# Designing a minibinder against human NEURL4

The target, from Neuralized-like protein 4 (NEURL4): TLEFLENHGKNILLSNGNRTATRVASYNQGIVVINQPLVPQLLVQVRIDFLNRQWTSSLVLGVITCAPERLNFPASACALKRAAWLLRGRGVFHNGLKICEKFGPNLDTCPEGTILGLRLDSSGGLHLHVNGVDQGVAVPDVPQPCHALVDLYGQCEQVTIVNP

The starting design, an 83-residue helical minibinder: SKEEDLFKEAEEFAKYALELLEEGDYEYAAELYLLAAEDALEAGNPELAFEYARKAIELAKKSGNEELLKEAEELLEKIKEEL

Structure prediction before any mutation:
């Protein structure tokens, strides 16, 4: 079954059979990774459970291409540089740089209850799903193997893995 | 070269930090300035690194984020040793 990996950001507490991640301190140190690599038939979905609107930015969603089990995670996903392709706000980022100005909805404004999904297509394209609706290809050719990543940043204090 | 790539990356981090500043996102802007400072220092430009680290400190203060402020202040002290 899909679970968050036991190796995670230091402010994360895992619960619900490692299917729920909660950031229990501060605004960062909230990186979590799904325990299975993405493959074309796999849709990884998380529901935003709890937001604290005192922060301006919210969660970052994306993929990590280096082996995550023993990685010393940085404070935020943007510091993964070349190892990550990230969706933040409306932008797509790689190596700390914005590579697409607008893609999909603004993640900073997604309300509690939003279900966000990631999958690879057969060409290695990374798709975002929002509440079950495919938003298209965010990144056209992601190196494999890669794992889905969520950074419980700022507003986002809890997410739960949900079935498609 | 590695130094040229790091310098360019530092400039791009600083550019995105300015965009976030204009949107009022002080915390993420401060984090981007910290990344810019780290890259500038590694590129052998401690004067630029100092400038970026000072911006990170200013923004961390505005955000009220004490942990980020401590991180930024520690980096500034490291940079001063190379000025």
């Amino acid at each position: 079954t899909l679970e968050f990996l036991e190796n995670h950001g230091k402010n994360i507490l895992l619960s619900n059979g490692n299917r729920t991640a909660t950031r229990v301190a501060s605004y960062n140190q909230g990186i979590v990774v799904i325990n299975q690599p993405l493959v074309p038939q796999l849709l990884v979905q998380v529901r935003i459970d709890f937001l604290n609107r005192q922060w301006t930015s919210s969660l970052v969603l994306g993929v990590i291409t280096c082996a995550p089990e023993r990685l010393n995670f940085p404070a935020s996903a943007c510091a993964l540089k070349r190892a990550a392709w990230l969706l933040r706000g409306r932008g797509v980022f790689h190596n700390g740089l914005k590579i697409c100005e607008k893609f999909g909805p603004n993640l900073d404004t997604c309300p509690e209850g939003t279900i966000l999904g990631l999958r690879l297509d057969s060409s290695g394209g990374l798709h975002l799903h929002v509440n079950g609706v495919d938003q298209g290809v965010a990144v056209p050719d992601v190196p494999q193997p890669c794992h889905a990543l969520v950074d419980l940043y700022g507003q986002c204090e809890q997410v739960t893995i949900v079935n498609p | 070269s590695k130094e040229e790539d790091l310098f360019k990356e530092a400039e791009e981090f600083a550019k995105y930090a300015l965009e976030l500043l204009e949107e009022g996102d002080y915390e993420y802007a401060a984090e981007l300035y910290l990344l810019a400072a780290e890259d500038a220092l590694e590129a052998g430009n401690p004067e630029l690194a100092f400038e970026y680290a000072r911006k990170a400190i200013e923004l961390a203060k505005k955000s009220g984020n004490e942990e980020l402020l401590k991180e930024a202040e520690e980096l500034l002290e490291k940079i001063k040793e190379e000025l």

The site on the target combines aromatic loop residues (Y27, W55, Y153), small polar ones (T56, S57, S76), nonpolar surface (V60, C78, A79, F93, L97) and positive charges (K81, R88, K98). Every gain, loss or lack of change described here is a computational estimate, and the structures are likewise modelled rather than measured.

Each trial makes substitutions in the template, meaning the best design so far, and is compared with it. The first template is the starting design, which has no reliable modelled position on the target.

## Helix 1 and the start of helix 2

Trial 1. What does L20M+E23K do in helix 1?

Prediction: The variant fares just as poorly as the template, which stays. Neither has a dependable binding arrangement, so there are no contacts through which to interpret the flexible methionine or the reversed charge.

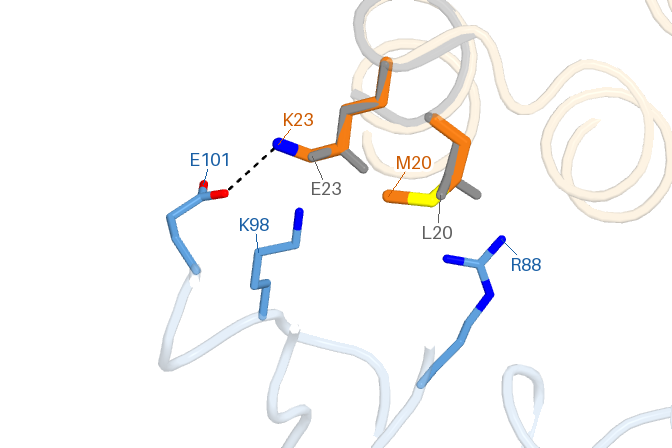
L20M+E23K near target R88, K98 and E101, with the old binder laid onto the new pose, old side chains gray, new ones orange and target residues blue. Dashes in these pictures mark polar contacts in a single prediction; the description keeps to bonds found in a majority of the models.

Trial 2. What follows from Y28W+N65M, in helix 2 and a loop?

Prediction: This design is predicted to bind far better and becomes the template. A defined complex appears, in which binder W28 lies against target V60, S76, A77, C78, R88 and Y153 and hydrogen-bonds through its backbone to target S57. Binder M65 rests on target Y27. The larger ring and the nonpolar methionine may both bury more surface, but their contributions are not separated.

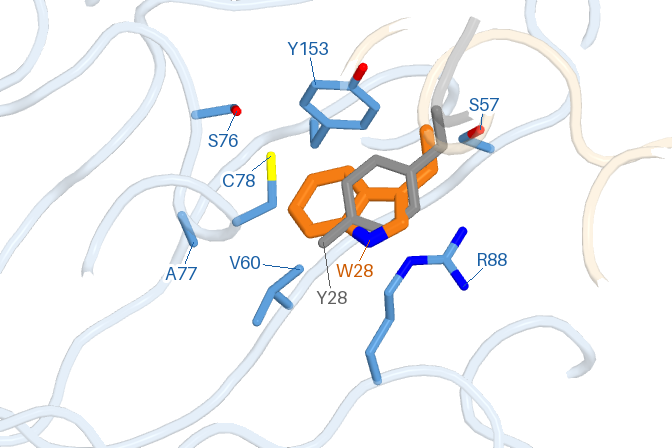
Y28W with target S57, V60, C78, R88 and Y153.

Trial 3. How does the design respond to E27L+M65N?

Prediction: The calculation strongly disfavors the pair, and it is dropped. In the template, binder E27 lies against target Y27, W55, T56 and Y153 and hydrogen-bonds to the side chains and backbone of target T56 and S57. A leucine side chain cannot make those bonds, while asparagine offers target Y27 less nonpolar surface than methionine. The variant cannot be placed reliably.

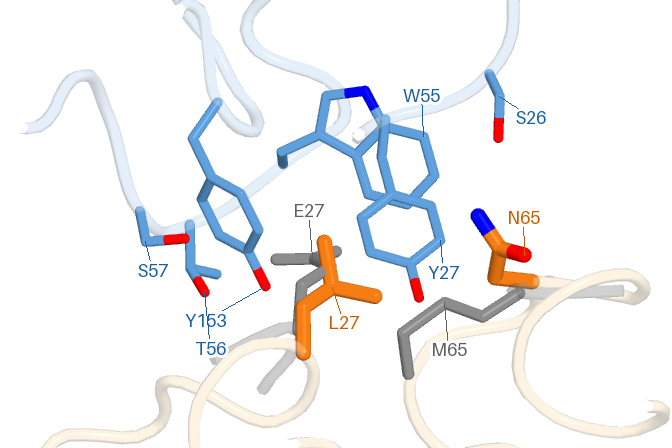
E27L+M65N with target Y27, W55, T56, S57 and Y153.

Trial 4. What does E27L do alone?

Prediction: It gives a far poorer predicted binder, so the template stays. Even with binder M65 present, the defined complex is lost. This template probably relies on the glutamate's hydrogen bonds to target T56 and S57.

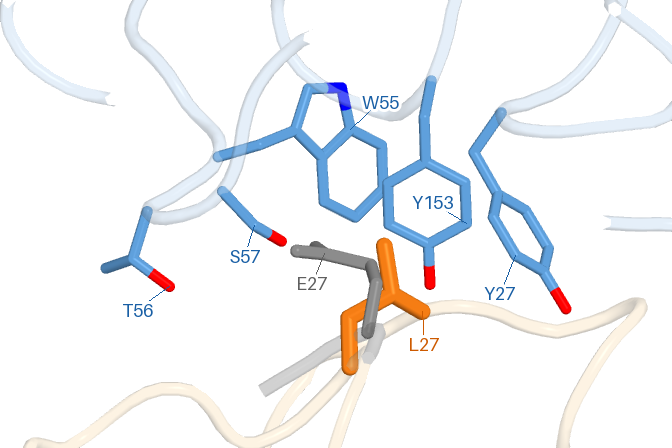
E27L with target Y27, W55, T56, S57 and Y153.

Trial 5. What happens with E27M+L32Y+L68F, in helices 2 and 4?

Prediction: The combination outperforms the template in silico and replaces it. Binder M27 gives up the glutamate's side-chain hydrogen bonds but still touches target Y27, W55 and Y153 and keeps a backbone bond to S57. Where binder L32 only grazes target C78, Y32 lies against both C78 and R88. Binder F68 makes a backbone hydrogen bond to target Y27, which L68 hardly reaches. The added packing may offset the lost polar contacts, though no single substitution can take the credit.

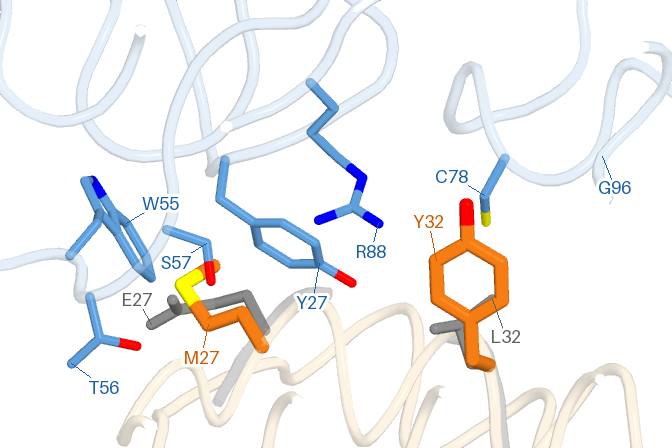
E27M+L32Y with target Y27, W55, S57, C78 and R88.

## Position 28 and the adjoining face of helix 1

Trial 6. What is the effect of M27L+W28Y?

Prediction: The variant is predicted to bind worse and is set aside. Binder L27 keeps target Y27 and W55 but loses S57 and Y153. The smaller ring of binder Y28 still meets target S57, C78, R88 and Y153, but lacks tryptophan's reach to V60 and S76 and its hydrogen bonds to S57 and S58. Looser packing at either position could explain the decline.

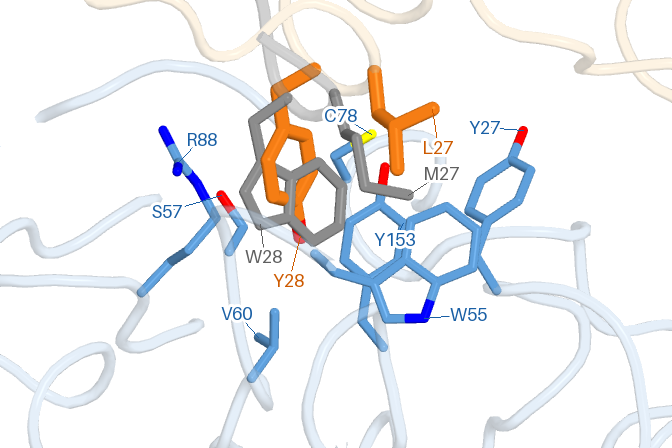
M27L+W28Y with target Y27, W55, V60, C78 and Y153.

Trial 7. How does Y16L+L20M+M65N compare?

Prediction: It underperforms by a wide margin in silico and is not kept. Binder Y16 hydrogen-bonds to target R88 and lies against R88, F93 and K98, whereas L16 touches only L97 and K98. Binder position 20 remains marginal, and N65 contacts target Y27 and W55. The backbone bonds from binder M27 and W28 to target S57 also vanish, suggesting a shift across the interface.

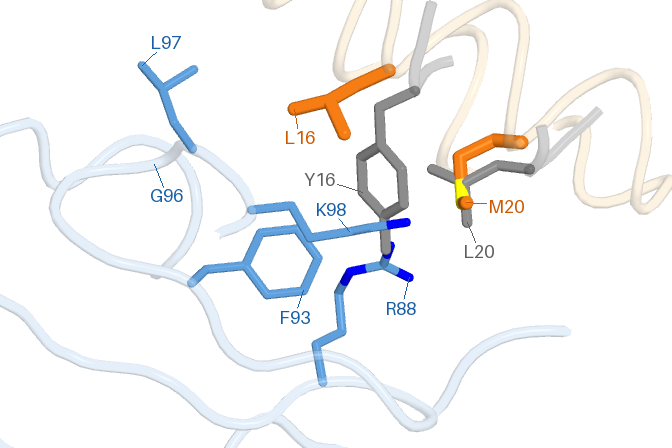
Y16L+L20M with target R88, F93, L97 and K98.

Trial 8. What comes of W28Y+M65N?

Prediction: The pair is disfavored by the calculation, leaving the template unchanged. Binder Y28 again lacks the contacts with target V60, S76 and S58, while N65 still touches target Y27. The smaller ring is a plausible cause in this setting, although it is not tested alone.

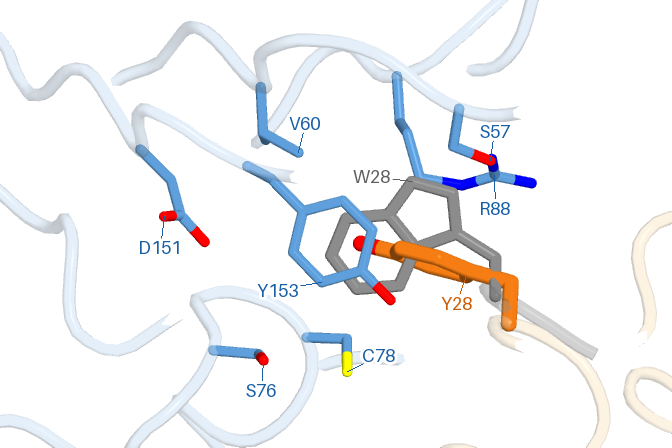
W28Y with target S57, V60, S76, C78, R88 and Y153.

Trial 9. What about W28Y+M65N+F68L?

Prediction: This is a poorer predicted binder, and the template stays. Binder L68 packs against target Y27 in place of the backbone bond from F68, and N65 touches target Y27 and W55. These contacts apparently do not make up for the reduced reach of binder Y28 and the loss of contact between binder M27 and target S57.

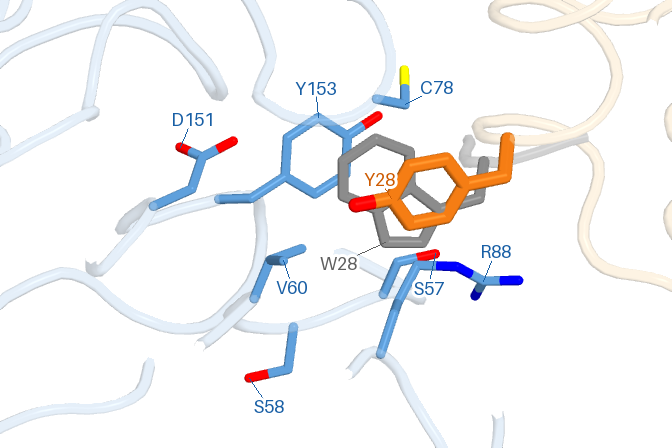
W28Y with target S57, S58, V60, C78, R88 and Y153.

Trial 10. What does Y16L+L20M+E23K+W28Y+M65N do?

Prediction: The set is favored by the calculation, and all five substitutions carry forward. Binder L16 loses target R88 but retains F93 and K98. Binder Y28 covers less of the target than tryptophan but gains a backbone hydrogen bond to target Y153, and binder N65 hydrogen-bonds to target Y27. Binder M20 and K23 only brush the surface.

The contacts do not clearly explain why substitutions disfavored in trials 7 and 8 succeed together. E23K is the one addition, but those two sets are never combined without it, so its role remains uncertain.

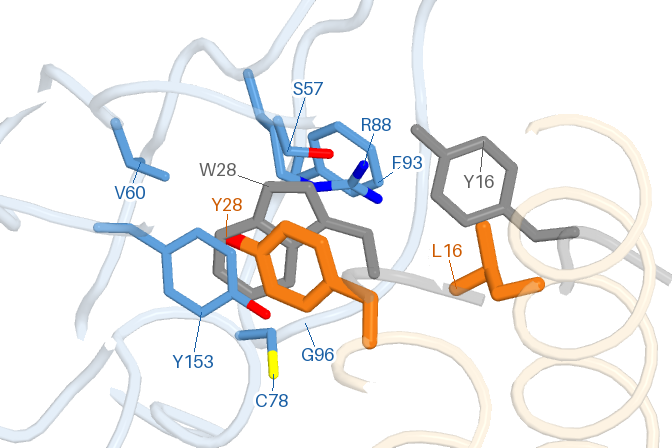
Y16L+W28Y with target S57, C78, R88, F93 and Y153.

## The surfaces around target Y27 and K81

Trial 11. How does M27L+F68L fare?

Prediction: The design is predicted to bind better and becomes the template. Binder L27 keeps methionine's contact with target Y27 but loses W55. Binder L68 grazes target Y27, where F68 has no consistent contact. Binder E31 now packs against that tyrosine too, while N65 loses its hydrogen bond to it. These mixed changes leave the gain largely unexplained. Leucine at position 27, so damaging in trial 4, is accommodated here, which suggests that its effect depends on the surrounding sequence.

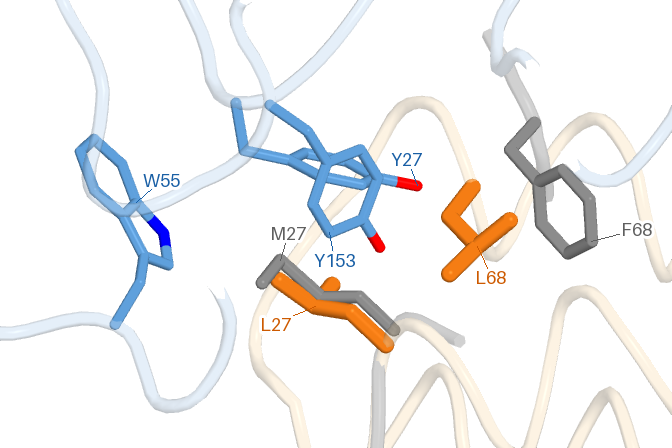
M27L+F68L with target Y27, W55 and Y153.

Trial 12. What results from F13Y+M20L+K70E, in helices 1 and 4?

Prediction: The variant underperforms in silico and is dropped. Binder Y13 meets target K81, G96 and L97 just as F13 does. Binder position 20 stays peripheral, and position 70 has no lasting contact with either charge. Burying the new hydroxyl could be costly, as could losing the hydrogen bond from binder E31 to target Y153, but neither cause is established.

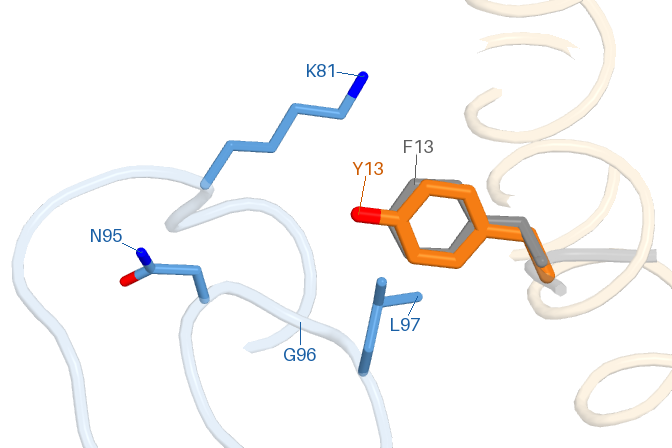
F13Y with target K81, N95, G96 and L97.

Trial 13. What does L27Q do?

Prediction: Computed binding is about the same, so leucine stays. Binder Q27 touches target W55 as well as Y27, and hydrogen bonds appear from binder E31 to target N28 and from binder N65 to target S26. Extra contacts need not bring a gain, and this position now seems to accept polar or nonpolar side chains.

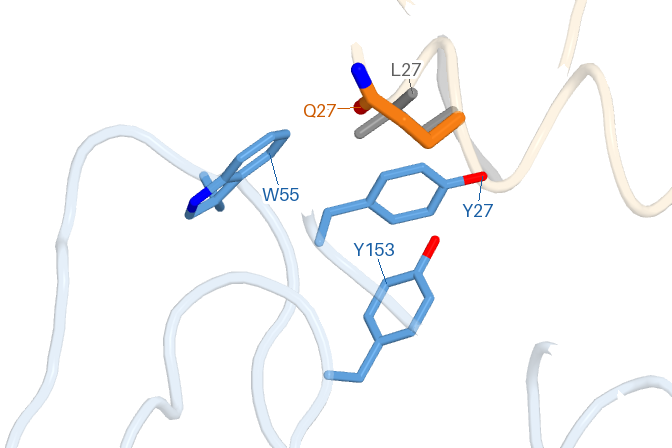
L27Q with target Y27, W55 and Y153.

Trial 14. What happens with D25T+E31F, in a loop and helix 2?

Prediction: The pair is predicted to bind far worse and is not kept. In the template, binder D25 rests on target T56 and hydrogen-bonds to S57, while binder E31 hydrogen-bonds to target Y27, S76 and Y153. The variant has no reliable placement. Carboxylates suit this hydroxyl-rich surface, and a bulky phenylalanine cannot reproduce their bonds, but either substitution could be responsible.

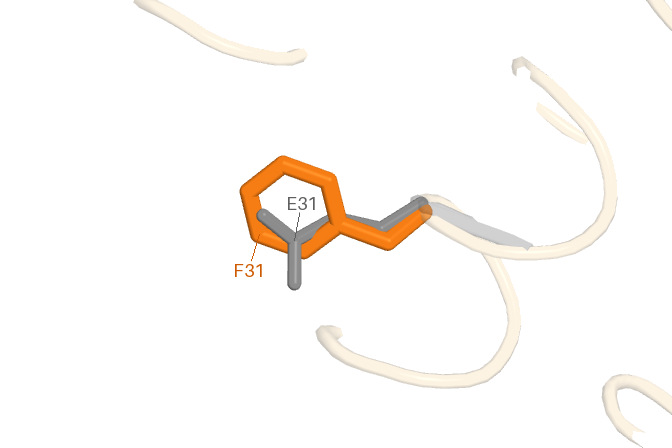
E31F, with the old binder laid onto the new pose.

## The whole interface

The best design comes from trial 11. It differs from the start by Y16L+L20M+E23K+E27L+L32Y and is a far better predicted binder, with a confidently modelled interface.

Its sequence: SKEEDLFKEAEEFAKLALEMLEKGDYLYAAEYYLLAAEDALEAGNPELAFEYARKAIELAKKSGNEELLKEAEELLEKIKEEL

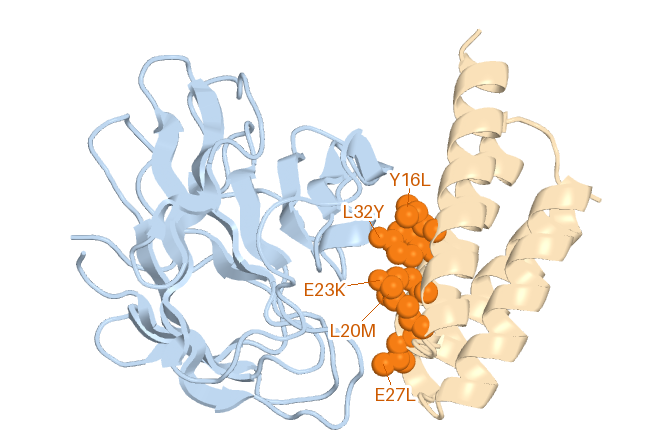
The final complex, with the target pale blue, the binder pale orange and side chains that differ from the start as orange spheres.

## What this target wants from a binder

The predictions favor an aromatic centre on binder helix 2. Y28 and Y32 cover target C78 and R88, and binder L35 extends the packing to target A79. Tryptophan and tyrosine each appear at position 28 in favored designs, depending on the other substitutions.

Beside this centre, the favored design offers hydrogen-bond acceptors: binder D25 for target S57, and binder E31 for target Y27, S76 and Y153. Binder L27 and N65 also touch target Y27, and glutamine serves about as well at 27. On helix 1, nonpolar F13 and L16 meet target L97 and F93, respectively. Acidic residues complement the target's lysines, with binder E9 and D39 pairing with K81 and binder E19 with K98.

The predictions argue against D25T+E31F and F13Y+M20L+K70E, and against E27L alone while the glutamate holds target T56 and S57. They also caution against treating preferences at binder positions 16, 27 and 28 as fixed, because the same residue can appear in both favored and disfavored combinations.